# Nanobody substitutions at a helical site on ribonuclease VapC

A phenylalanine on one helix of the bacterial ribonuclease VapC marks this site, forming a hydrophobic patch with a nearby tyrosine and isoleucine. All structures and binding changes described here come from computation, not from experiment.

Target sequence: MARGSIKVPAGPLVLDSSCWLEVFGATDRAKLYQNAAADPTLLVVPVVTLYEVYKTLRRIRDASIASRAAAYMQQGDVVELDAALCLAAADNGLPFADSLIYATALARGATLWTQDAHFDGLPGVKYFPKS

Starting nanobody: QVQLQESGGGLVQPGGSLRLSCAASGFTSDDGSDSWVRQAPGEGREWVSFILIFLELPYYADSVKGRFTIARDNVKNTLYLLMDSLKSDDTAVYYCAKGEKPRRRKGRLYWGQGTQVTVSS

Predicted starting complex, target first:
């Protein structure tokens, strides 16, 4: 089909923080992620991703928008940090936040969608380059 | 009790217009999204449009952009889909959907029963 939307995979899915921000900002790239973001109940949400999106929206928008975006994301499977997850993250060689997001995706068997080149080529990652 | 009820479907000629309505009741939060999803015979479900209520931002599938408009009447708690320039490819059952997150539980997406739209000459 030449005119289909980007299909969301059947299995669990993590959207990285920047993917969420594209949607909430209605940017030109939002169309890449909007079908996934349309039903957050199907998503795995690392608590670090929740933190990053909230912090960014609080800075560039306001507290009300940041809080409501965070509530929207929390319709999904929010995954808390525990010691096992943190140790797995520490072993994966990525920068701090990225390491926790990736470890969370692996712990849930989820595909990670990201625009961050640090993830390109890693198992279980779908990388969406910006340029 | 949460309920969604669609209406406004029907038979229309190509190039025609329809307005779908979805009345919602029993929801405790407006922090989610409202959406329209369609399913043509023998095909999977396709997101048509959704609106992020807290941003008042609509989103549209490429296949309907410029032809369909999503709108919400917050007083009546009713979601609309205004469909113009209808084509035979728009023939499908149209469902409204609304998310809600109960306290201390995962969110749920609630679906209506659907309304049939048929575009045929």
């Amino acid at each position: 089909m030449a005119r289909g939307s980007i299909k969301v995979p059947a299995g669990p899915l993590v959207l990285d923080s920047s993917c969420w921000l594209e949607v909430f900002g209605a940017t030109d790239r939002a169309k890449l992620y909007q079908n996934a973001a349309a039903d957050p109940t199907l998503l795995v949400v690392p608590v670090v991703t929740l933190y990053e999106v909230y912090k960014t929206l609080r800075r560039i928008r306001d507290a009300s928008i940041a809080s409501r975006a965070a509530a929207y994301m929390q319709q999904g499977d929010v995954v808390e940090l525990d010691a096992a997850l943190c140790l797995a993250a520490a072993d994966n060689g990525l920068p701090f936040a990225d390491s926790l997001i990736y470890a969370t995706a692996l712990a849930r068997g989820a595909t990670l969608w990201t625009q961050d080149a640090h993830f390109d080529g890693l198992p279980g990652v779908k990388y969406f380059p910006k340029s | 009790q949460v309920q969604l009820q669609e209406s406004g479907g029907g038979l229309v000629q190509p190039g025609g217009s329809l307005r779908l309505s979805c009345a919602a009741s029993g929801f405790t939060s407006d922090d989610g999204s409202d959406s329209w999803v369609r399913q043509a015979p023998g095909e999977g479900r396709e997101w048509v449009s959704f609106i992020l209520i807290f941003l008042e931002l609509p989103y549209y599938a490429d296949s309907v952009k410029g032809r369909f408009t999503i709108a919400r009447d917050n007083v009546k708690n009713t979601l609309y889909l205004l469909m113009d320039s209808l084509k035979s490819d728009d023939t499908a059952v149209y469902y409204c959907a609304k998310g809600e997150k109960p306290r201390r539980r995962k969110g749920r997406l609630y679906w209506g029963q659907g309304t049939q739209v048929t575009v045929s000459s």

Residues are numbered sequentially along each chain, not by an antibody scheme. Each candidate is made from, and compared with, the parent sequence, meaning the best design so far.

## 1. Lysine at 52

With lysine in place of Leu52, predicted affinity decreases sharply. In the parent sequence, this CDR2 leucine rests against the target's Phe24 and Tyr72. The candidate has no reliable pose, probably because burying a charge against these rings is costly.

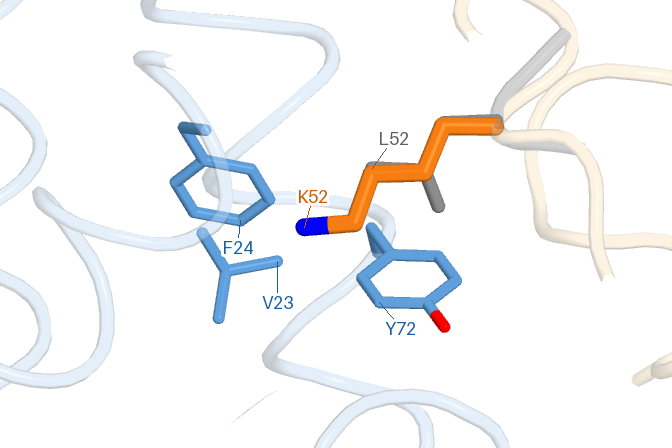
Lysine (orange) in place of Leu52 (gray), overlaid on the parent pose, with target residues Val23, Phe24 and Tyr72 in blue. These views use one predicted model apiece and draw its polar contacts as dashes; the text counts only contacts that most of the models share.

## 2. Glutamine at 31, aspartate at 109

Glutamine in place of Asp31, together with aspartate in place of Leu109, ranks far lower. Asp31 in CDR1 forms a salt bridge with the target's Arg68 and touches Ala71, while Leu109 in CDR3 lies against the target's Asp39. The model cannot place this candidate with confidence. Repulsion between aspartates is plausible, but this pair alone cannot separate the substitutions.

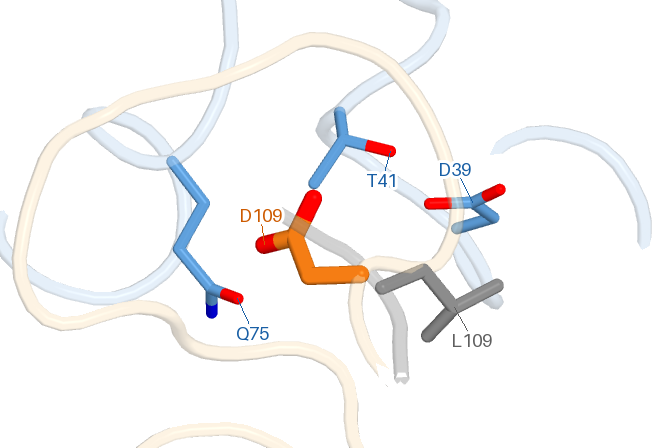
Aspartate in place of Leu109, overlaid on the parent pose near target Asp39, Thr41 and Gln75.

## 3. Phenylalanine at 55

Phenylalanine in place of Leu55 is predicted to destabilize the complex severely. The CDR2 leucine fits against the target's Phe24 and Ile65. Although the position stays hydrophobic, the pose becomes uncertain, suggesting that a rigid ring is too bulky here.

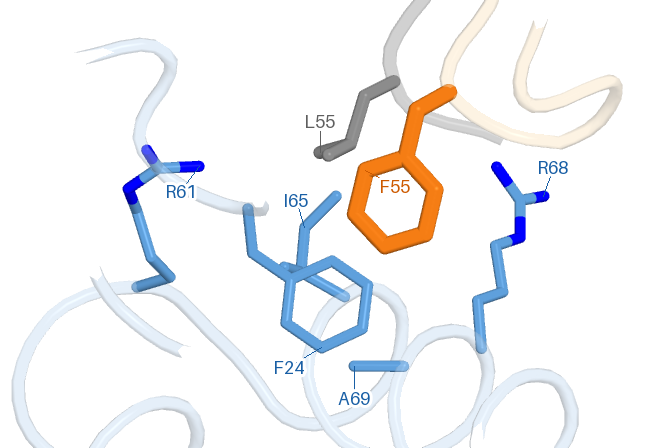
Phenylalanine in place of Leu55, with target Phe24, Ile65 and Arg68.

## 4. Methionine at 33

A candidate with methionine in place of Ser33 is much less likely to bind, by the model. The CDR1 serine hydrogen-bonds to the target's Ala38 backbone and touches Tyr72. Methionine lacks the hydroxyl and needs more room, either of which could explain why no clear pose emerges.

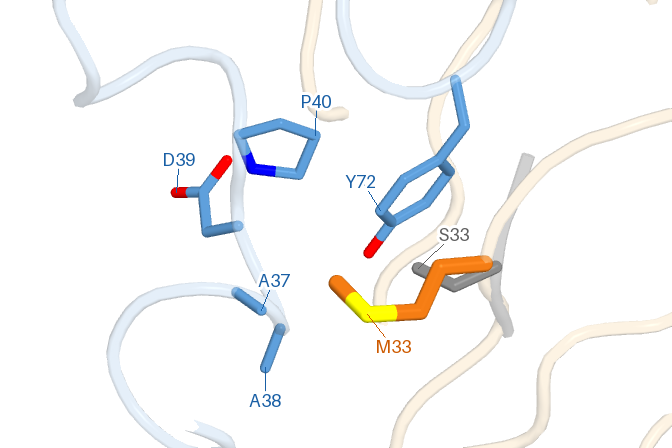
Methionine in place of Ser33, overlaid on the parent pose beside target Ala38 and Tyr72.

## 5. Aspartate at 54

Aspartate in place of Phe54 is expected to make a far weaker binder. The CDR2 ring contacts the target's Phe24, Arg68, Ala69 and Tyr72. Aspartate could in principle pair with the arginine, but no dependable complex results, so the lost nonpolar surface seems to matter more.

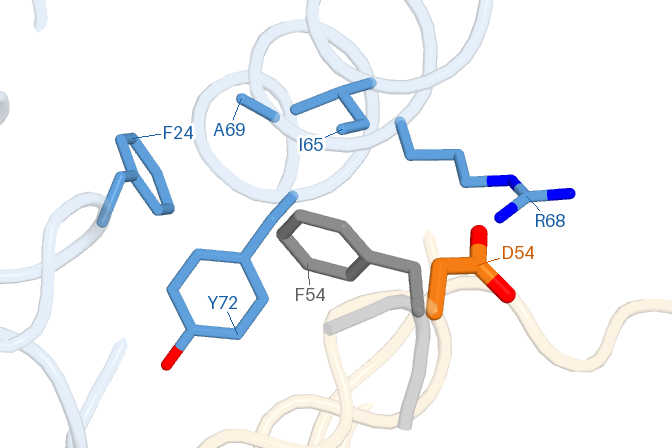
Aspartate in place of Phe54, with target Phe24, Arg68, Ala69 and Tyr72.

## 6. Glutamine at 54

Glutamine in place of Phe54 ranks far below the parent sequence. It gives up the same ring contacts and leaves the pose unresolved. Since glutamine is neutral, the trouble appears to extend beyond charge to polar side chains generally.

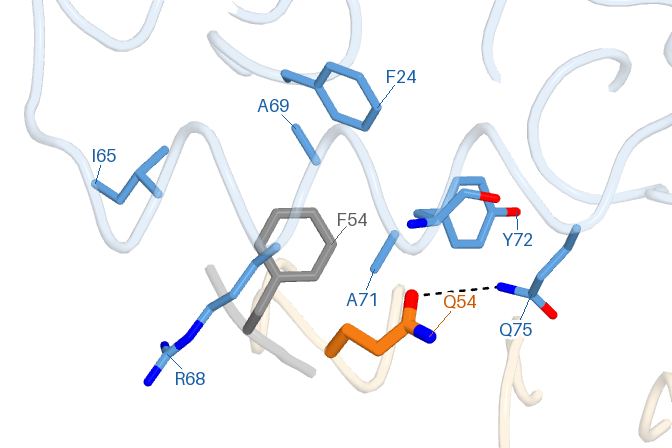
Glutamine in place of Phe54, with target Phe24, Arg68 and Tyr72.

## 7. Glutamine at 30, leucine at 59

With glutamine in place of Asp30 and leucine in place of Tyr59, predicted affinity decreases greatly. Asp30 in CDR1 only grazes the target's Arg68, whereas Tyr59 in CDR2 hydrogen-bonds to the target's Val23 backbone and lies against Val23 and Gln34. No trustworthy pose remains. Losing the tyrosine is the likelier cause, though neither substitution is tested alone.

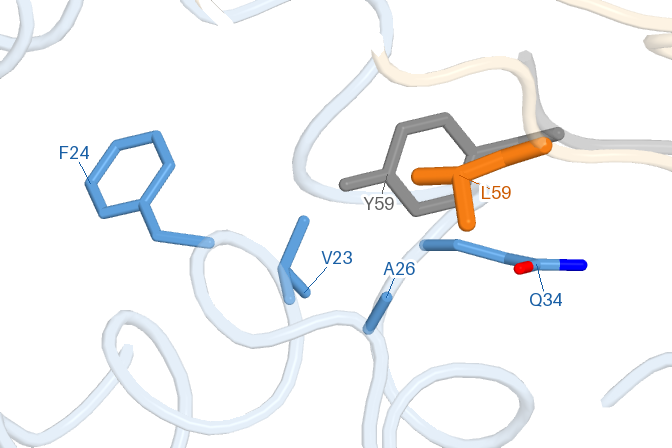
Leucine in place of Tyr59, with target Val23, Phe24 and Gln34.

## 8. Threonine at 52

Threonine in place of Leu52 makes binding far less likely, by the model. Shorter and more polar than leucine, threonine probably cannot cover the target's Phe24 and Tyr72, and the nanobody's placement becomes uncertain.

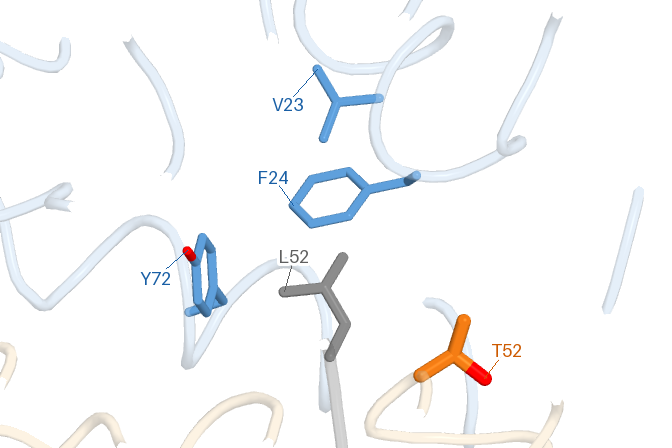
Threonine in place of Leu52, with target Val23, Phe24 and Tyr72.

## 9. Valine at 52

Valine in place of Leu52 is predicted to destabilize the complex greatly. Even this nonpolar replacement yields no convincing pose. Reaching the target's Phe24 and Tyr72 apparently takes leucine's length and shape as well as its hydrophobicity.

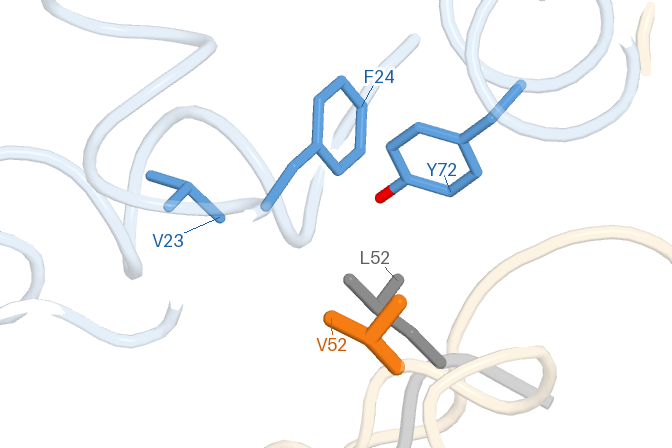
Valine in place of Leu52, with target Val23, Phe24 and Tyr72.

## 10. Asparagine at 50

Asparagine in place of Phe50 ranks lower, though by less than the preceding candidates. This CDR2 ring covers the target's Gln34 and Ala38. A small amide presumably leaves that helical surface poorly covered, but the pose is too uncertain to confirm it.

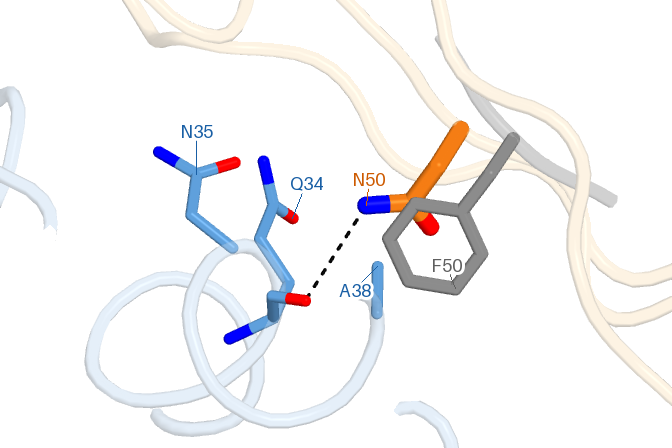
Asparagine in place of Phe50, with target Gln34, Asn35 and Ala38.

## 11. Glutamine at 31

On its own, glutamine in place of Asp31 leaves predicted affinity essentially unchanged, and the parent sequence stays. The salt bridge disappears, and glutamine only brushes the target's Arg68 and Ala71. Elsewhere, the nanobody's Asp62 gains contact with the target's Gly4. The bridge thus looks dispensable, which points to aspartate at 109 as the main liability in candidate 2.

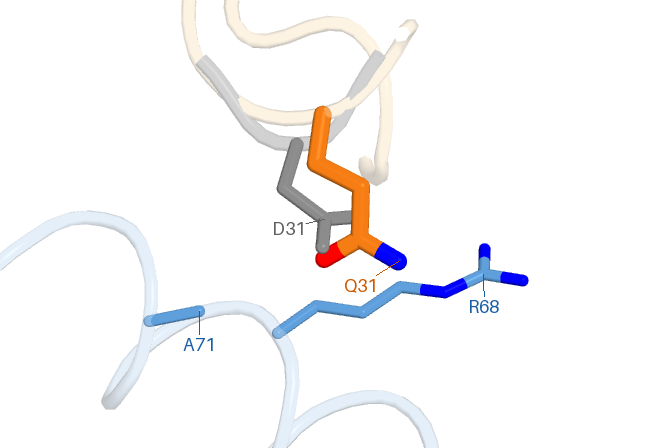
Glutamine in place of Asp31, with target Arg68 and Ala71.

## 12. Alanine at 31, methionine at 34

Alanine in place of Asp31, with methionine in place of Asp34, is expected to give a stronger binder, and this candidate becomes the parent sequence. The salt bridge to the target's Arg68 is lost, and neither new CDR1 residue touches the target consistently, nor does the original Asp34. The contacts do not explain the gain, and neither substitution can be credited alone.

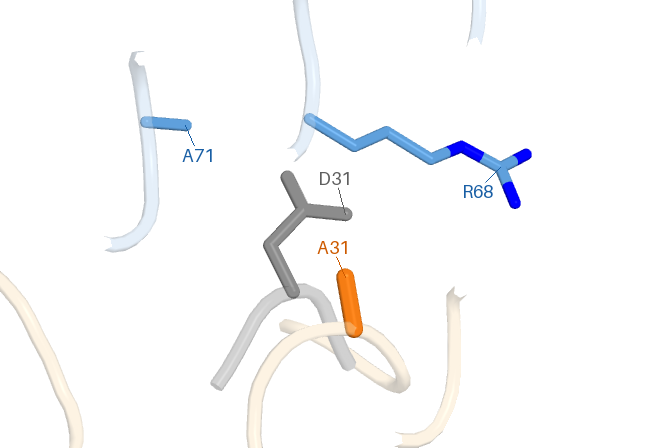
Alanine in place of Asp31, with target Arg68 and Ala71.

## 13. Tyrosine at 33

With tyrosine in place of Ser33, predicted affinity decreases steeply. In the current parent sequence, serine sits against the target's Tyr72. Tyrosine, like methionine earlier, leaves no settled pose, suggesting there is room only for a small side chain.

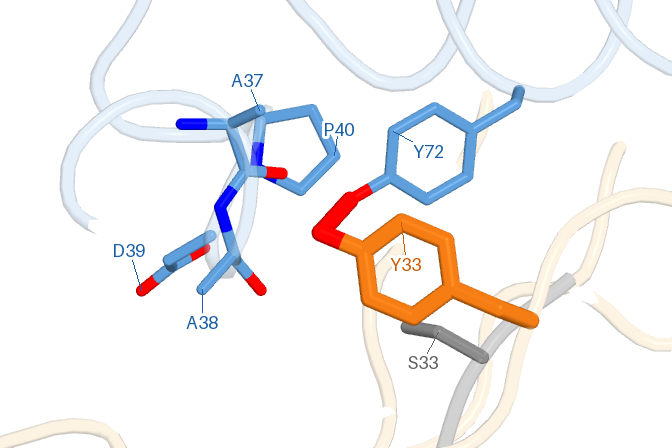
Tyrosine in place of Ser33, overlaid on the parent pose beside target Ala38, Pro40 and Tyr72.

## 14. Leucine at 54

Leucine in place of Phe54 is predicted to stabilize the complex greatly and is carried forward. The pose shifts: position 54 gives up the target's Phe24, Ala69 and Tyr72, stays against Arg68, and adds a hydrogen bond from its own backbone to that arginine. The nanobody's Leu55 now also reaches Arg68 and Ala69, and its Ala31 meets the target's Ala71.

A smaller side chain may let the loop seat better. Given the aspartate and glutamine results, it probably also has to remain nonpolar.

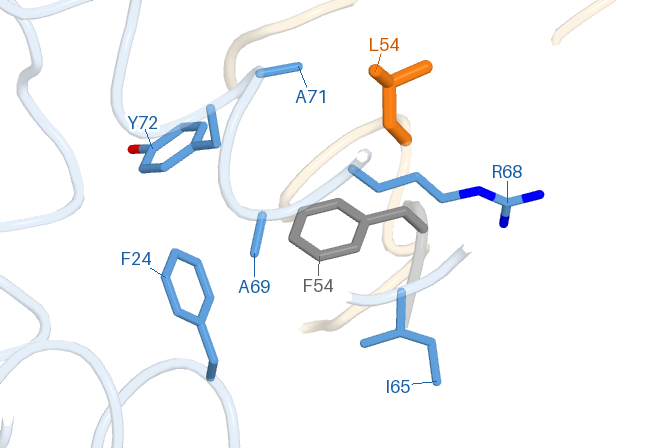
Leucine in place of Phe54, with target Phe24, Arg68, Ala69 and Tyr72.

## 15. Threonine at 99

With threonine in place of Gly99, predicted affinity increases, and the substitution joins the parent sequence. The CDR3 glycine makes no lasting contact, whereas threonine rests against the target's Thr41. It plausibly fills unused space and may also stiffen the loop.

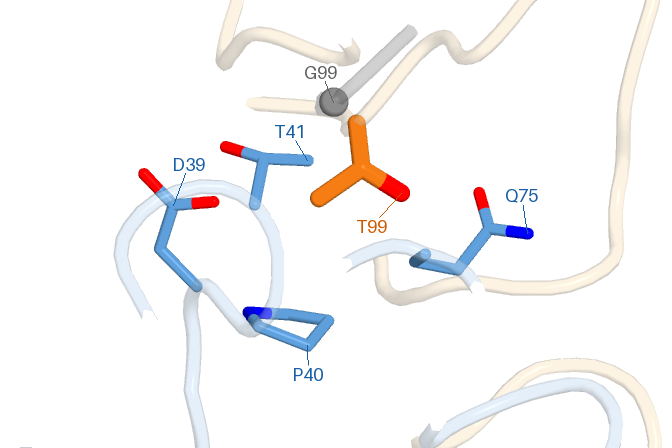
Threonine in place of Gly99, with target Asp39, Pro40 and Thr41.

## 16. Tryptophan at 55, tyrosine at 101

Tryptophan in place of Leu55, combined with tyrosine in place of Lys101, ranks far lower, and neither is kept. Leu55 by now nestles among the target's Phe24, Ile65, Arg68 and Ala69, while Lys101 in CDR3 touches the target's Gln75. The candidate has no credible pose. Crowding at 55 would agree with candidate 3, but the tyrosine may contribute too.

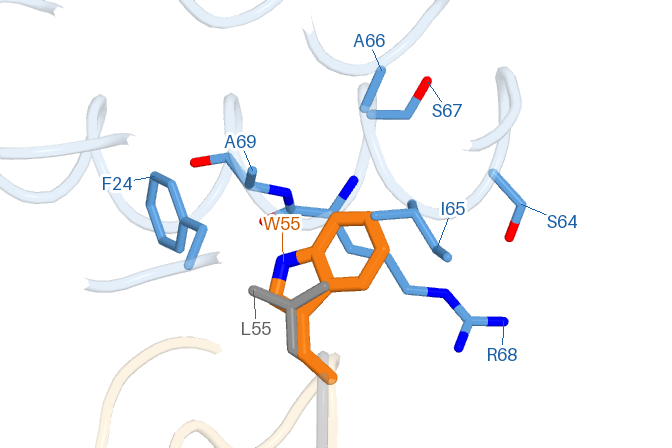
Tryptophan in place of Leu55, overlaid on the parent pose among target Phe24, Ile65, Arg68 and Ala69.

## The resulting design

Candidate 15 is the best overall and ranks far higher than the starting nanobody, with a confidently predicted interface. It carries alanine in place of Asp31, methionine in place of Asp34, leucine in place of Phe54 and threonine in place of Gly99.

Final sequence: QVQLQESGGGLVQPGGSLRLSCAASGFTSDAGSMSWVRQAPGEGREWVSFILILLELPYYADSVKGRFTIARDNVKNTLYLLMDSLKSDDTAVYYCAKTEKPRRRKGRLYWGQGTQVTVSS

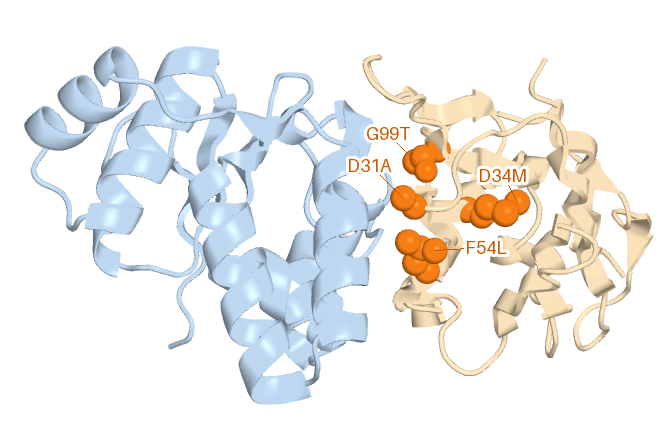
The final complex, with the target pale blue, the nanobody pale orange and the side chains that differ from the start as orange spheres.

## What this target wants from a binder

The predictions favor a closely fitted, hydrophobic CDR2. Leucine suits position 52 against the target's Phe24 and Tyr72, position 54 against Arg68, and position 55 among Phe24, Ile65, Arg68 and Ala69. The nanobody's Leu57 adds further cover on Phe24.

Beside this patch, the favored design uses aromatic residues. Its Phe50 and framework Trp47 lie along the target helix bearing Gln34, Asn35 and Ala38. Its Tyr59 hydrogen-bonds to the target's Val23 backbone, and its Tyr60 backbone to Gln34. Positions 47, 57 and 60 are never varied, so their preferences are untested.

Elsewhere on the nanobody, the predictions favor a small serine at 33, threonine at 99, leucine at 109, and alanine at 31 paired with methionine at 34. A salt bridge to the target's Arg68 appears unnecessary. They argue against charged or shorter side chains at 52, polar ones at 50 and 54, bulk at 33 and aromatic rings at 55. Less directly, they also disfavor removing Tyr59 or placing an acid at 109, next to the target's Asp39.